Mutations in a minibinder directed at a halobacterial output domain

A tryptophan on one of the target's helices marks the site considered here. The same helix continues through glycine, alanine and leucine residues to a tyrosine, forming a largely nonpolar strip with polar residues nearby. The target is a halobacterial output domain-containing protein from Halonotius, possibly a single domain of it, and the binder is an 85-residue minibinder. No binding measurements enter this account, and every structure and outcome is computed.

Target sequence: MDATHLDDALREAFDSPAADRRVVVRQATDLAAVGKPEADRGVALSVDDIVDNLQDAPDGADLVDRWNWWLGALELAYGGYQHFTVQAKAGDPALDT

Starting binder sequence: MSEEERRRRRRLEWKVQRALSALRILRDELKREKDPEEKEKILKQMRKVLYLLYRILRNAGWSEGEIYRFIRKNFKSFLRRYLNN

The binder's first helix runs along the strip. Its W14, R18 and S21 lie against the target's tryptophan, W69, while its A22, I25 and L26 cover the stretch from target A73 to Y78. From the second helix, binder V49 and L52 meet the side chain of target L76, and binder Q45 hydrogen-bonds to that leucine's backbone. All mutations are in the binder. Each design is built on and compared with the reference, meaning the best design so far, which at first is the starting sequence.

Design 1 carries E29F+Q45T. E29, on the first helix, only grazes target D40, R41 and Y78, whereas Q45 supplies the hydrogen bond to target L76. If this pair is tested, it should come out far behind the reference. The prediction yields no reliable placement on the target. Threonine may be too short to reach the backbone, or phenylalanine may sit poorly beside charged residues, but the two effects cannot be separated.

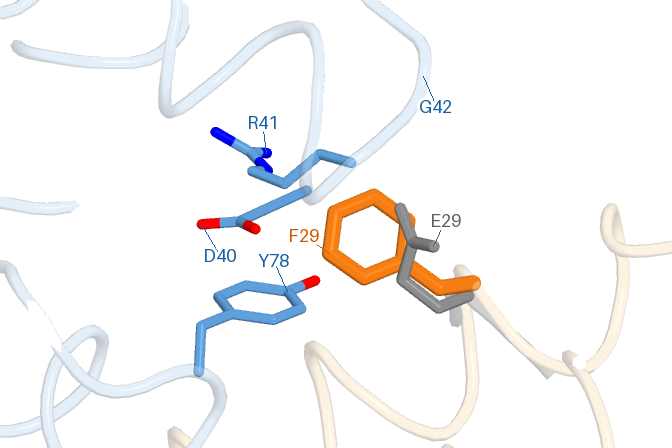
E29F overlaid on the earlier pose near target D40, R41 and Y78, with the old side chain in gray, the new one in orange and target residues in blue. The close-ups each come from a single predicted structure, whose polar contacts are dashed; the text counts only contacts that most of the models share.

Design 2 carries R18I. The arginine lies midway along the first helix, against target W69, G72, A73 and L76. With R18I, the binder is predicted to bind the target far less avidly, and no dependable complex emerges. Isoleucine is nonpolar like this patch, but it branches close to the backbone and probably cannot stretch across the surface as arginine does.

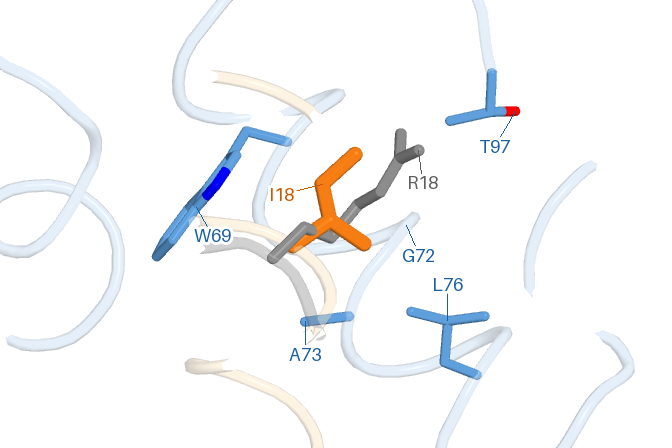
R18I overlaid on the earlier pose beside target W69, G72, A73 and L76.

Design 3 carries R18W, replacing the same arginine over target W69, G72, A73 and L76 with an aromatic residue. Against the target, this variant is predicted to perform far worse than the reference, and its position is again uncertain. A broad, rigid ring may not fit a space that a slender chain can follow.

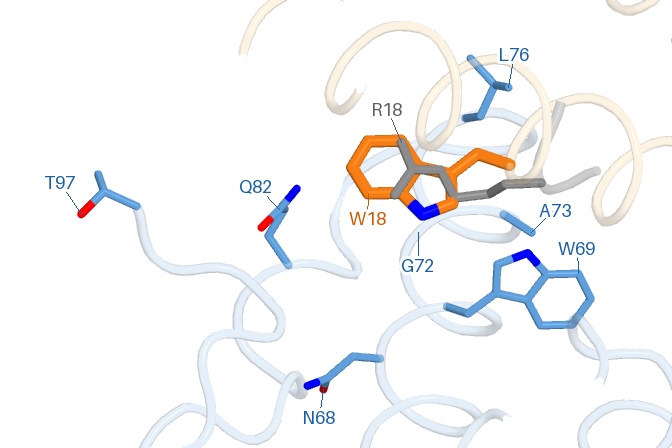
R18W with target N68, W69, G72, A73 and L76.

Design 4 carries R18M+R32I. R18 still spans target W69, G72, A73 and L76, while R32, near the end of the first helix, just brushes target R41. If these mutations go ahead, the reference is expected to be outperformed as a binder. M18 retains the arginine's partners, and I32 makes no lasting contact. Binder Q17 gains a contact with target W69, while binder W14 loses target A61 and binder A22 loses target A77. Methionine is flexible and unbranched like arginine, and plausibly covers the nonpolar patch without bringing a charge to it. Removing R32 could also ease repulsion from target R41, so neither mutation can be credited alone. Both are carried forward in the new reference.

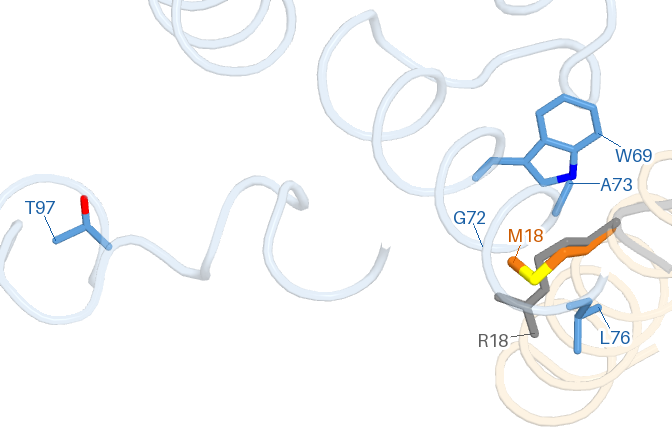
R18M against target W69, G72, A73 and L76.

Design 5 carries A22G+Y51K. A22 rests on target A73 and L76, and Y51, on the second helix, has no persistent partner on the target. If tested, the design should come out behind the reference. G22 only skims target A73 and A77, K51 stays clear of the interface, and binder Q17 loses its contact with target W69. Glycine removes a packing methyl group and tends to destabilize helices, which may explain the loss, although Y51K could contribute.

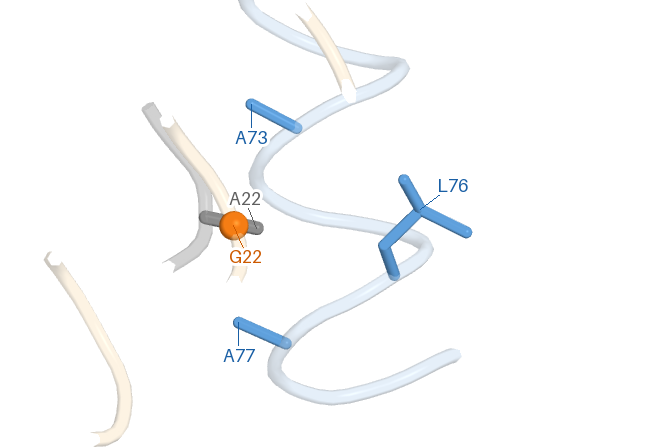
A22G beside target A73, L76 and A77.

Design 6 carries E13D+L52R. E13, on the first helix, makes marginal contact with target P58, and L52 leans on target L76. With these mutations, the modelled binder holds the target far less avidly. D13 still grazes the proline and R52 still meets the leucine, so the contacts alone do not explain the drop. A charge beside the target's leucine may be costly, and aspartate is a poorer helix former than glutamate.

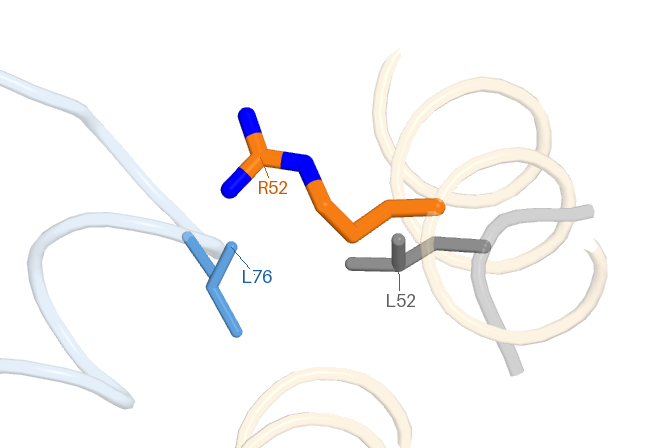
L52R next to target L76.

Design 7 carries A19L+A22K, enlarging two alanines on the first helix. A19 lies at the fringe of target L76, and A22 sits directly on target A73 and L76. The variant is predicted to perform far worse than the reference, with no well-defined binding mode. Lysine probably lacks room where the helices approach closely, though the added leucine may also crowd the site.

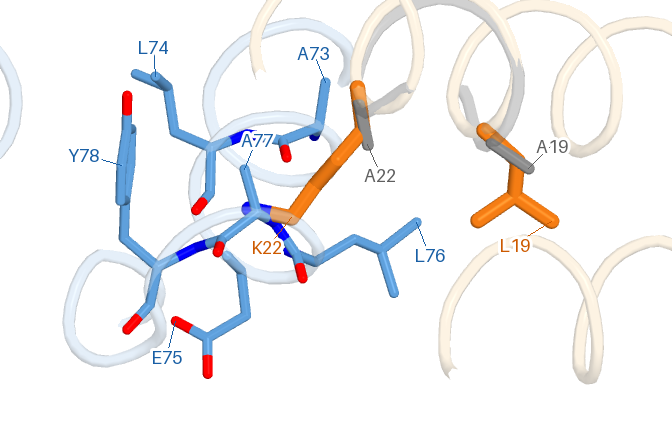
A19L+A22K overlaid on the earlier pose near target A73, L76 and A77.

Design 8 carries L26N. The leucine, one helical turn beyond binder A22, covers target A77. If L26N goes ahead, the reference is expected to remain much the better binder. The variant cannot be placed with confidence. Asparagine is close to leucine in size, so the likely cost is a polar amide where a nonpolar side chain fitted against the alanine's methyl group.

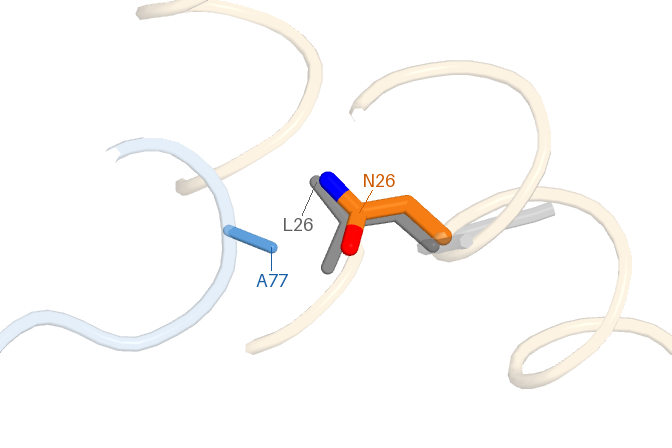
L26N overlaid on the earlier pose at target A77.

Design 9 carries S21D+A22Y. These neighbours face target W69 and target A73 and L76, respectively. If the pair is tested, it should fall far behind the reference. No convincing complex is obtained. Tyrosine may overfill the alanine's space, and aspartate would bring a negative charge near target D56. Either could be responsible.

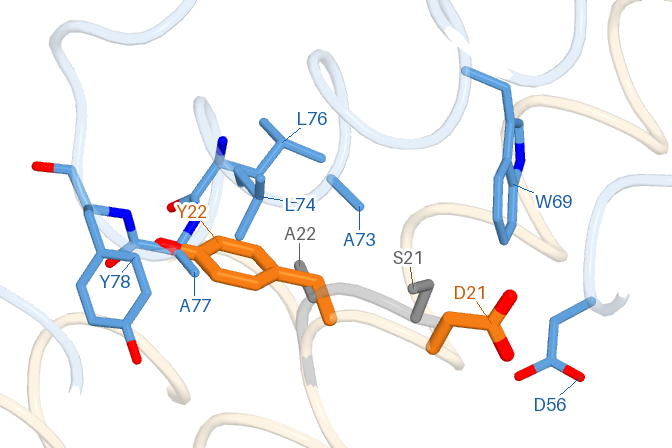
S21D+A22Y overlaid on the earlier pose among target D56, W69, A73, L76 and A77.

Design 10 carries L26Y, again replacing the leucine that covers target A77. With L26Y, predicted binding is far weaker, and the binder finds no settled position. Taken with L26N, this suggests that the position needs both leucine's nonpolar character and its compact shape, which a long ring ending in a hydroxyl does not supply.

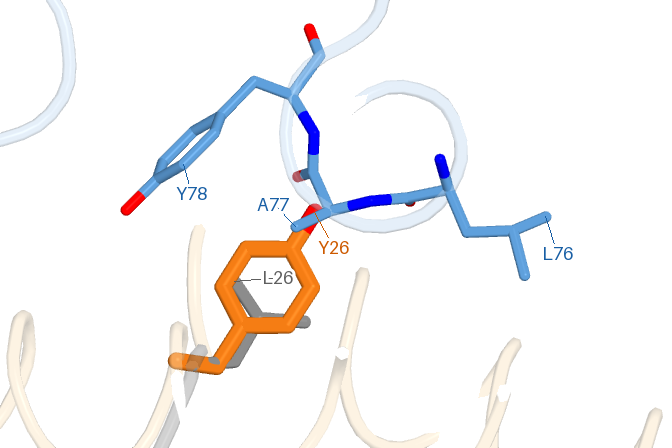
L26Y overlaid on the earlier pose near target L76, A77 and Y78.

Design 11 carries A22N alone, at the alanine that rests on target A73 and L76. Against the target, the variant is computed to perform far worse than the reference, and its placement is unreliable. This design isolates position 22, where even a modest polar side chain appears to be too much. The space is probably tight and offers an amide few hydrogen-bond partners.

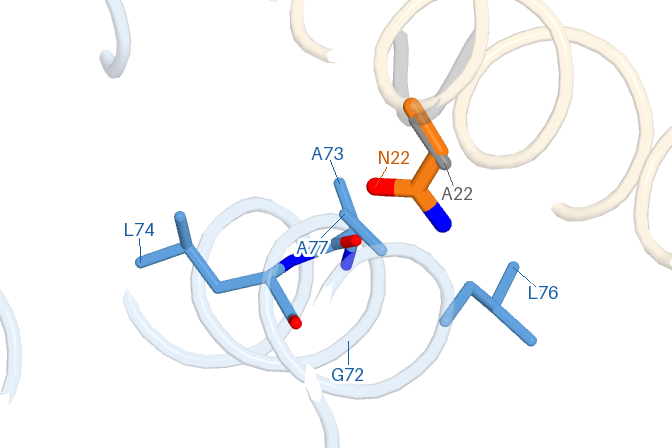
A22N overlaid on the earlier pose beside target A73, L76 and A77.

Design 12 carries A22P+L26S, altering the binder's contacts with target A73 and L76 and, a turn later, with target A77. If both go ahead, the reference is predicted to stay by far the stronger binder. No trustworthy arrangement results. Proline is small but interrupts a helix's backbone hydrogen bonds, and serine gives up most of leucine's nonpolar surface, so both may contribute.

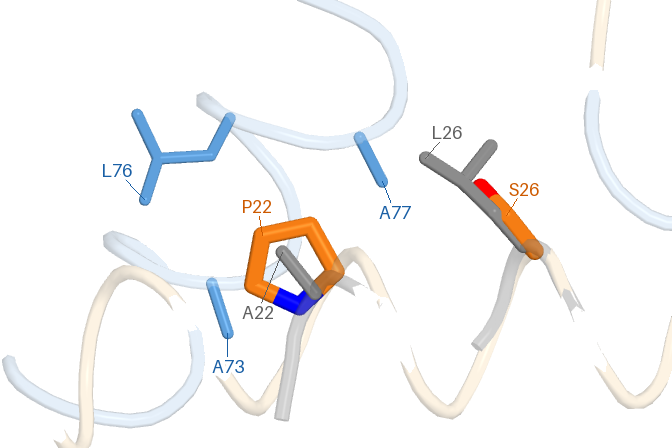
A22P+L26S overlaid on the earlier pose near target A73, L76 and A77.

Design 13 carries S21D+I25Y. S21 touches target W69, and I25, a turn along the first helix, lies against target A73 and Y78. If tested, this design should trail the reference by a wide margin. The prediction does not settle on a complex. Aspartate may again be repelled by target D56, or tyrosine may be too bulky for the isoleucine's place. Since S21D appears only in pairs, its own effect is unresolved.

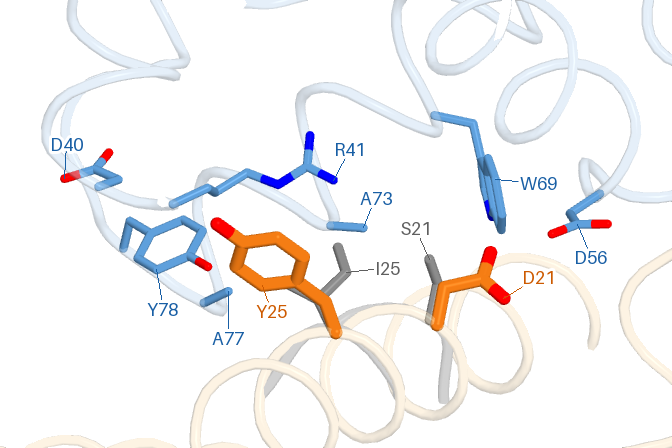
S21D+I25Y overlaid on the earlier pose among target D56, W69, A73 and Y78.

Design 14 carries W14E+L26F. W14, early in the first helix, lies on target D65 and W69, and L26 covers target A77. With this pair, the binder is expected to bind far less avidly, and no clear binding mode is found. Glutamate removes an aromatic contact and sets an acid near target D65, while phenylalanine may fit as poorly as tyrosine seems to at position 26. Their shares of the loss are unknown.

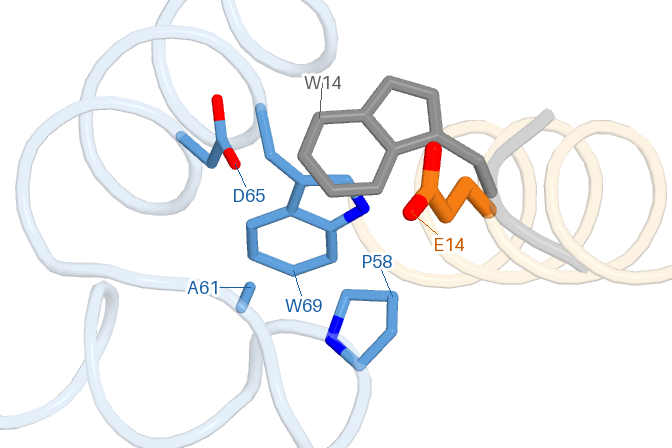
W14E overlaid on the earlier pose near target P58, A61, D65 and W69.

Design 15 carries S21Y. The serine, in the middle of the first helix, touches only target W69. Against the target, the S21Y variant is predicted to perform far better than the reference. Y21 lies against target N53, D56, W69, W70 and A73, and hydrogen-bonds to N53 and D56. Binder E29 also gains a hydrogen bond to target Y78. The serine apparently left a pocket unfilled, and tyrosine suits it twice over, with a ring for the tryptophans and a hydroxyl for the polar rim. S21Y is carried forward with R18M+R32I as the new reference.

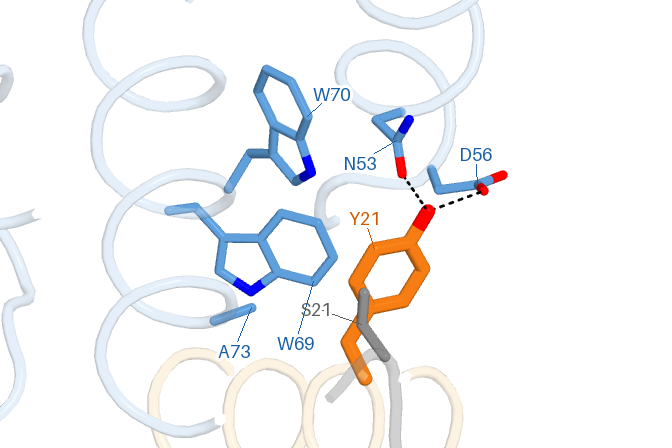
S21Y among target N53, D56, W69, W70 and A73.

Design 16 carries Q17K+V49I. Q17, on the first helix, contacts target P58 and W69, and V49, on the second, contacts target L76. If these mutations go ahead, the reference is expected to be roughly matched as a binder. Both new residues keep the old partners, and K17 adds a hydrogen bond to the backbone of target D56. That bond may be worth little if water competes for it, and isoleucine is a conservative replacement for valine. The reference is retained.

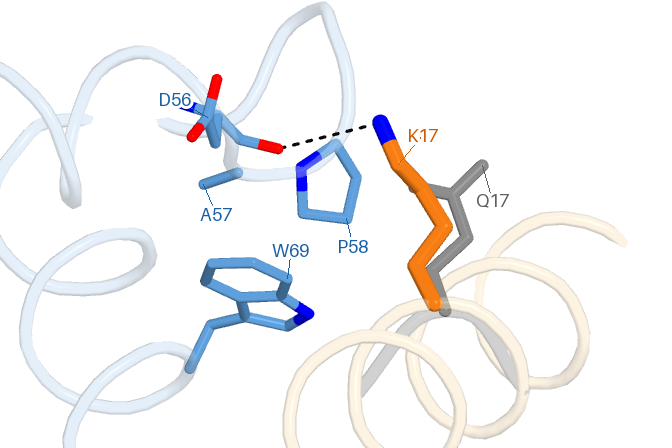
Q17K near target D56, P58 and W69.

Design 17 carries E29S. The glutamate now rests against target Y78 and hydrogen-bonds to it. If E29S is tested, it should come out about level with the reference. S29 keeps the hydrogen bond but loses the packing, while binder W14 picks up target P58 and A61 and binder I25 picks up target A73. A small polar residue seems sufficient at this edge, although the added contacts bring no clear benefit. The reference is unchanged.

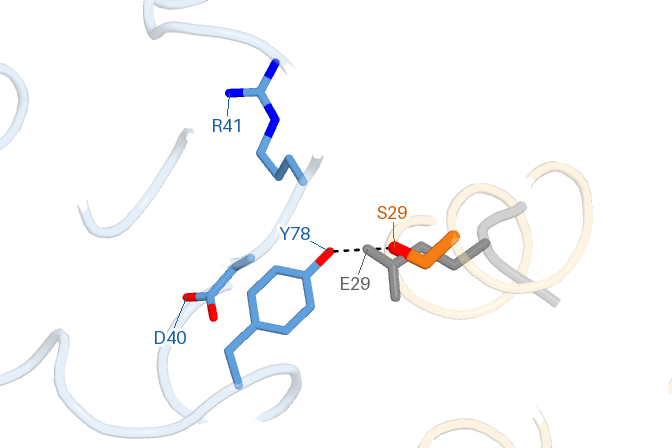
E29S near target D40, R41 and Y78.

The best design overall is design 15, which carries R18M+S21Y+R32I. It is predicted to bind far better than the starting binder, and its interface is modelled with confidence.

Final binder sequence: MSEEERRRRRRLEWKVQMALYALRILRDELKIEKDPEEKEKILKQMRKVLYLLYRILRNAGWSEGEIYRFIRKNFKSFLRRYLNN

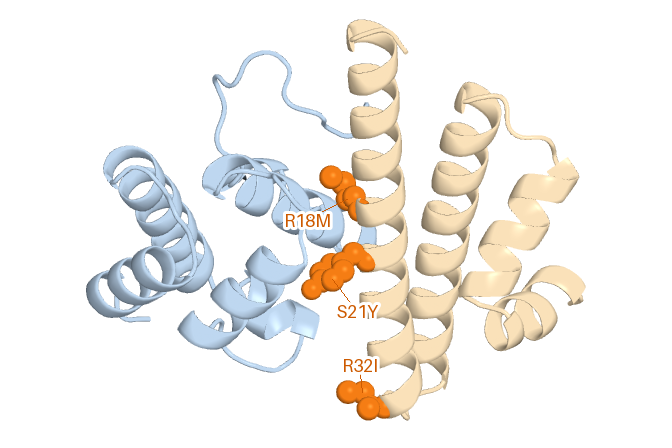
The final complex, with the target in pale blue, the binder in pale orange and side chains that differ from the start as orange spheres.

For this target, the predictions favor a helix fitted closely along the strip from W69 to Y78. The clearest gain comes from tyrosine at binder position 21, which meets target W69 and W70 and hydrogen-bonds to target N53 and D56. Binder position 18 is best served by a flexible, unbranched chain such as methionine, although its advantage over arginine is seen only together with R32I. Alanine is favored at binder position 22 over target A73 and L76, and leucine at position 26 over target A77.

Binder W14, I25, Q45 and L52 complete the interface and appear worth keeping, though each is varied only alongside another mutation. There is more latitude at binder position 29, where glutamate or serine can hydrogen-bond to target Y78, and at positions 17 and 49, which together accept lysine and isoleucine. The predictions disfavor isoleucine or tryptophan at position 18, larger or helix-disrupting residues at 22, and polar or aromatic residues at 26. More tentatively, they argue against acids facing target D56 or D65 and against a charge beside target L76.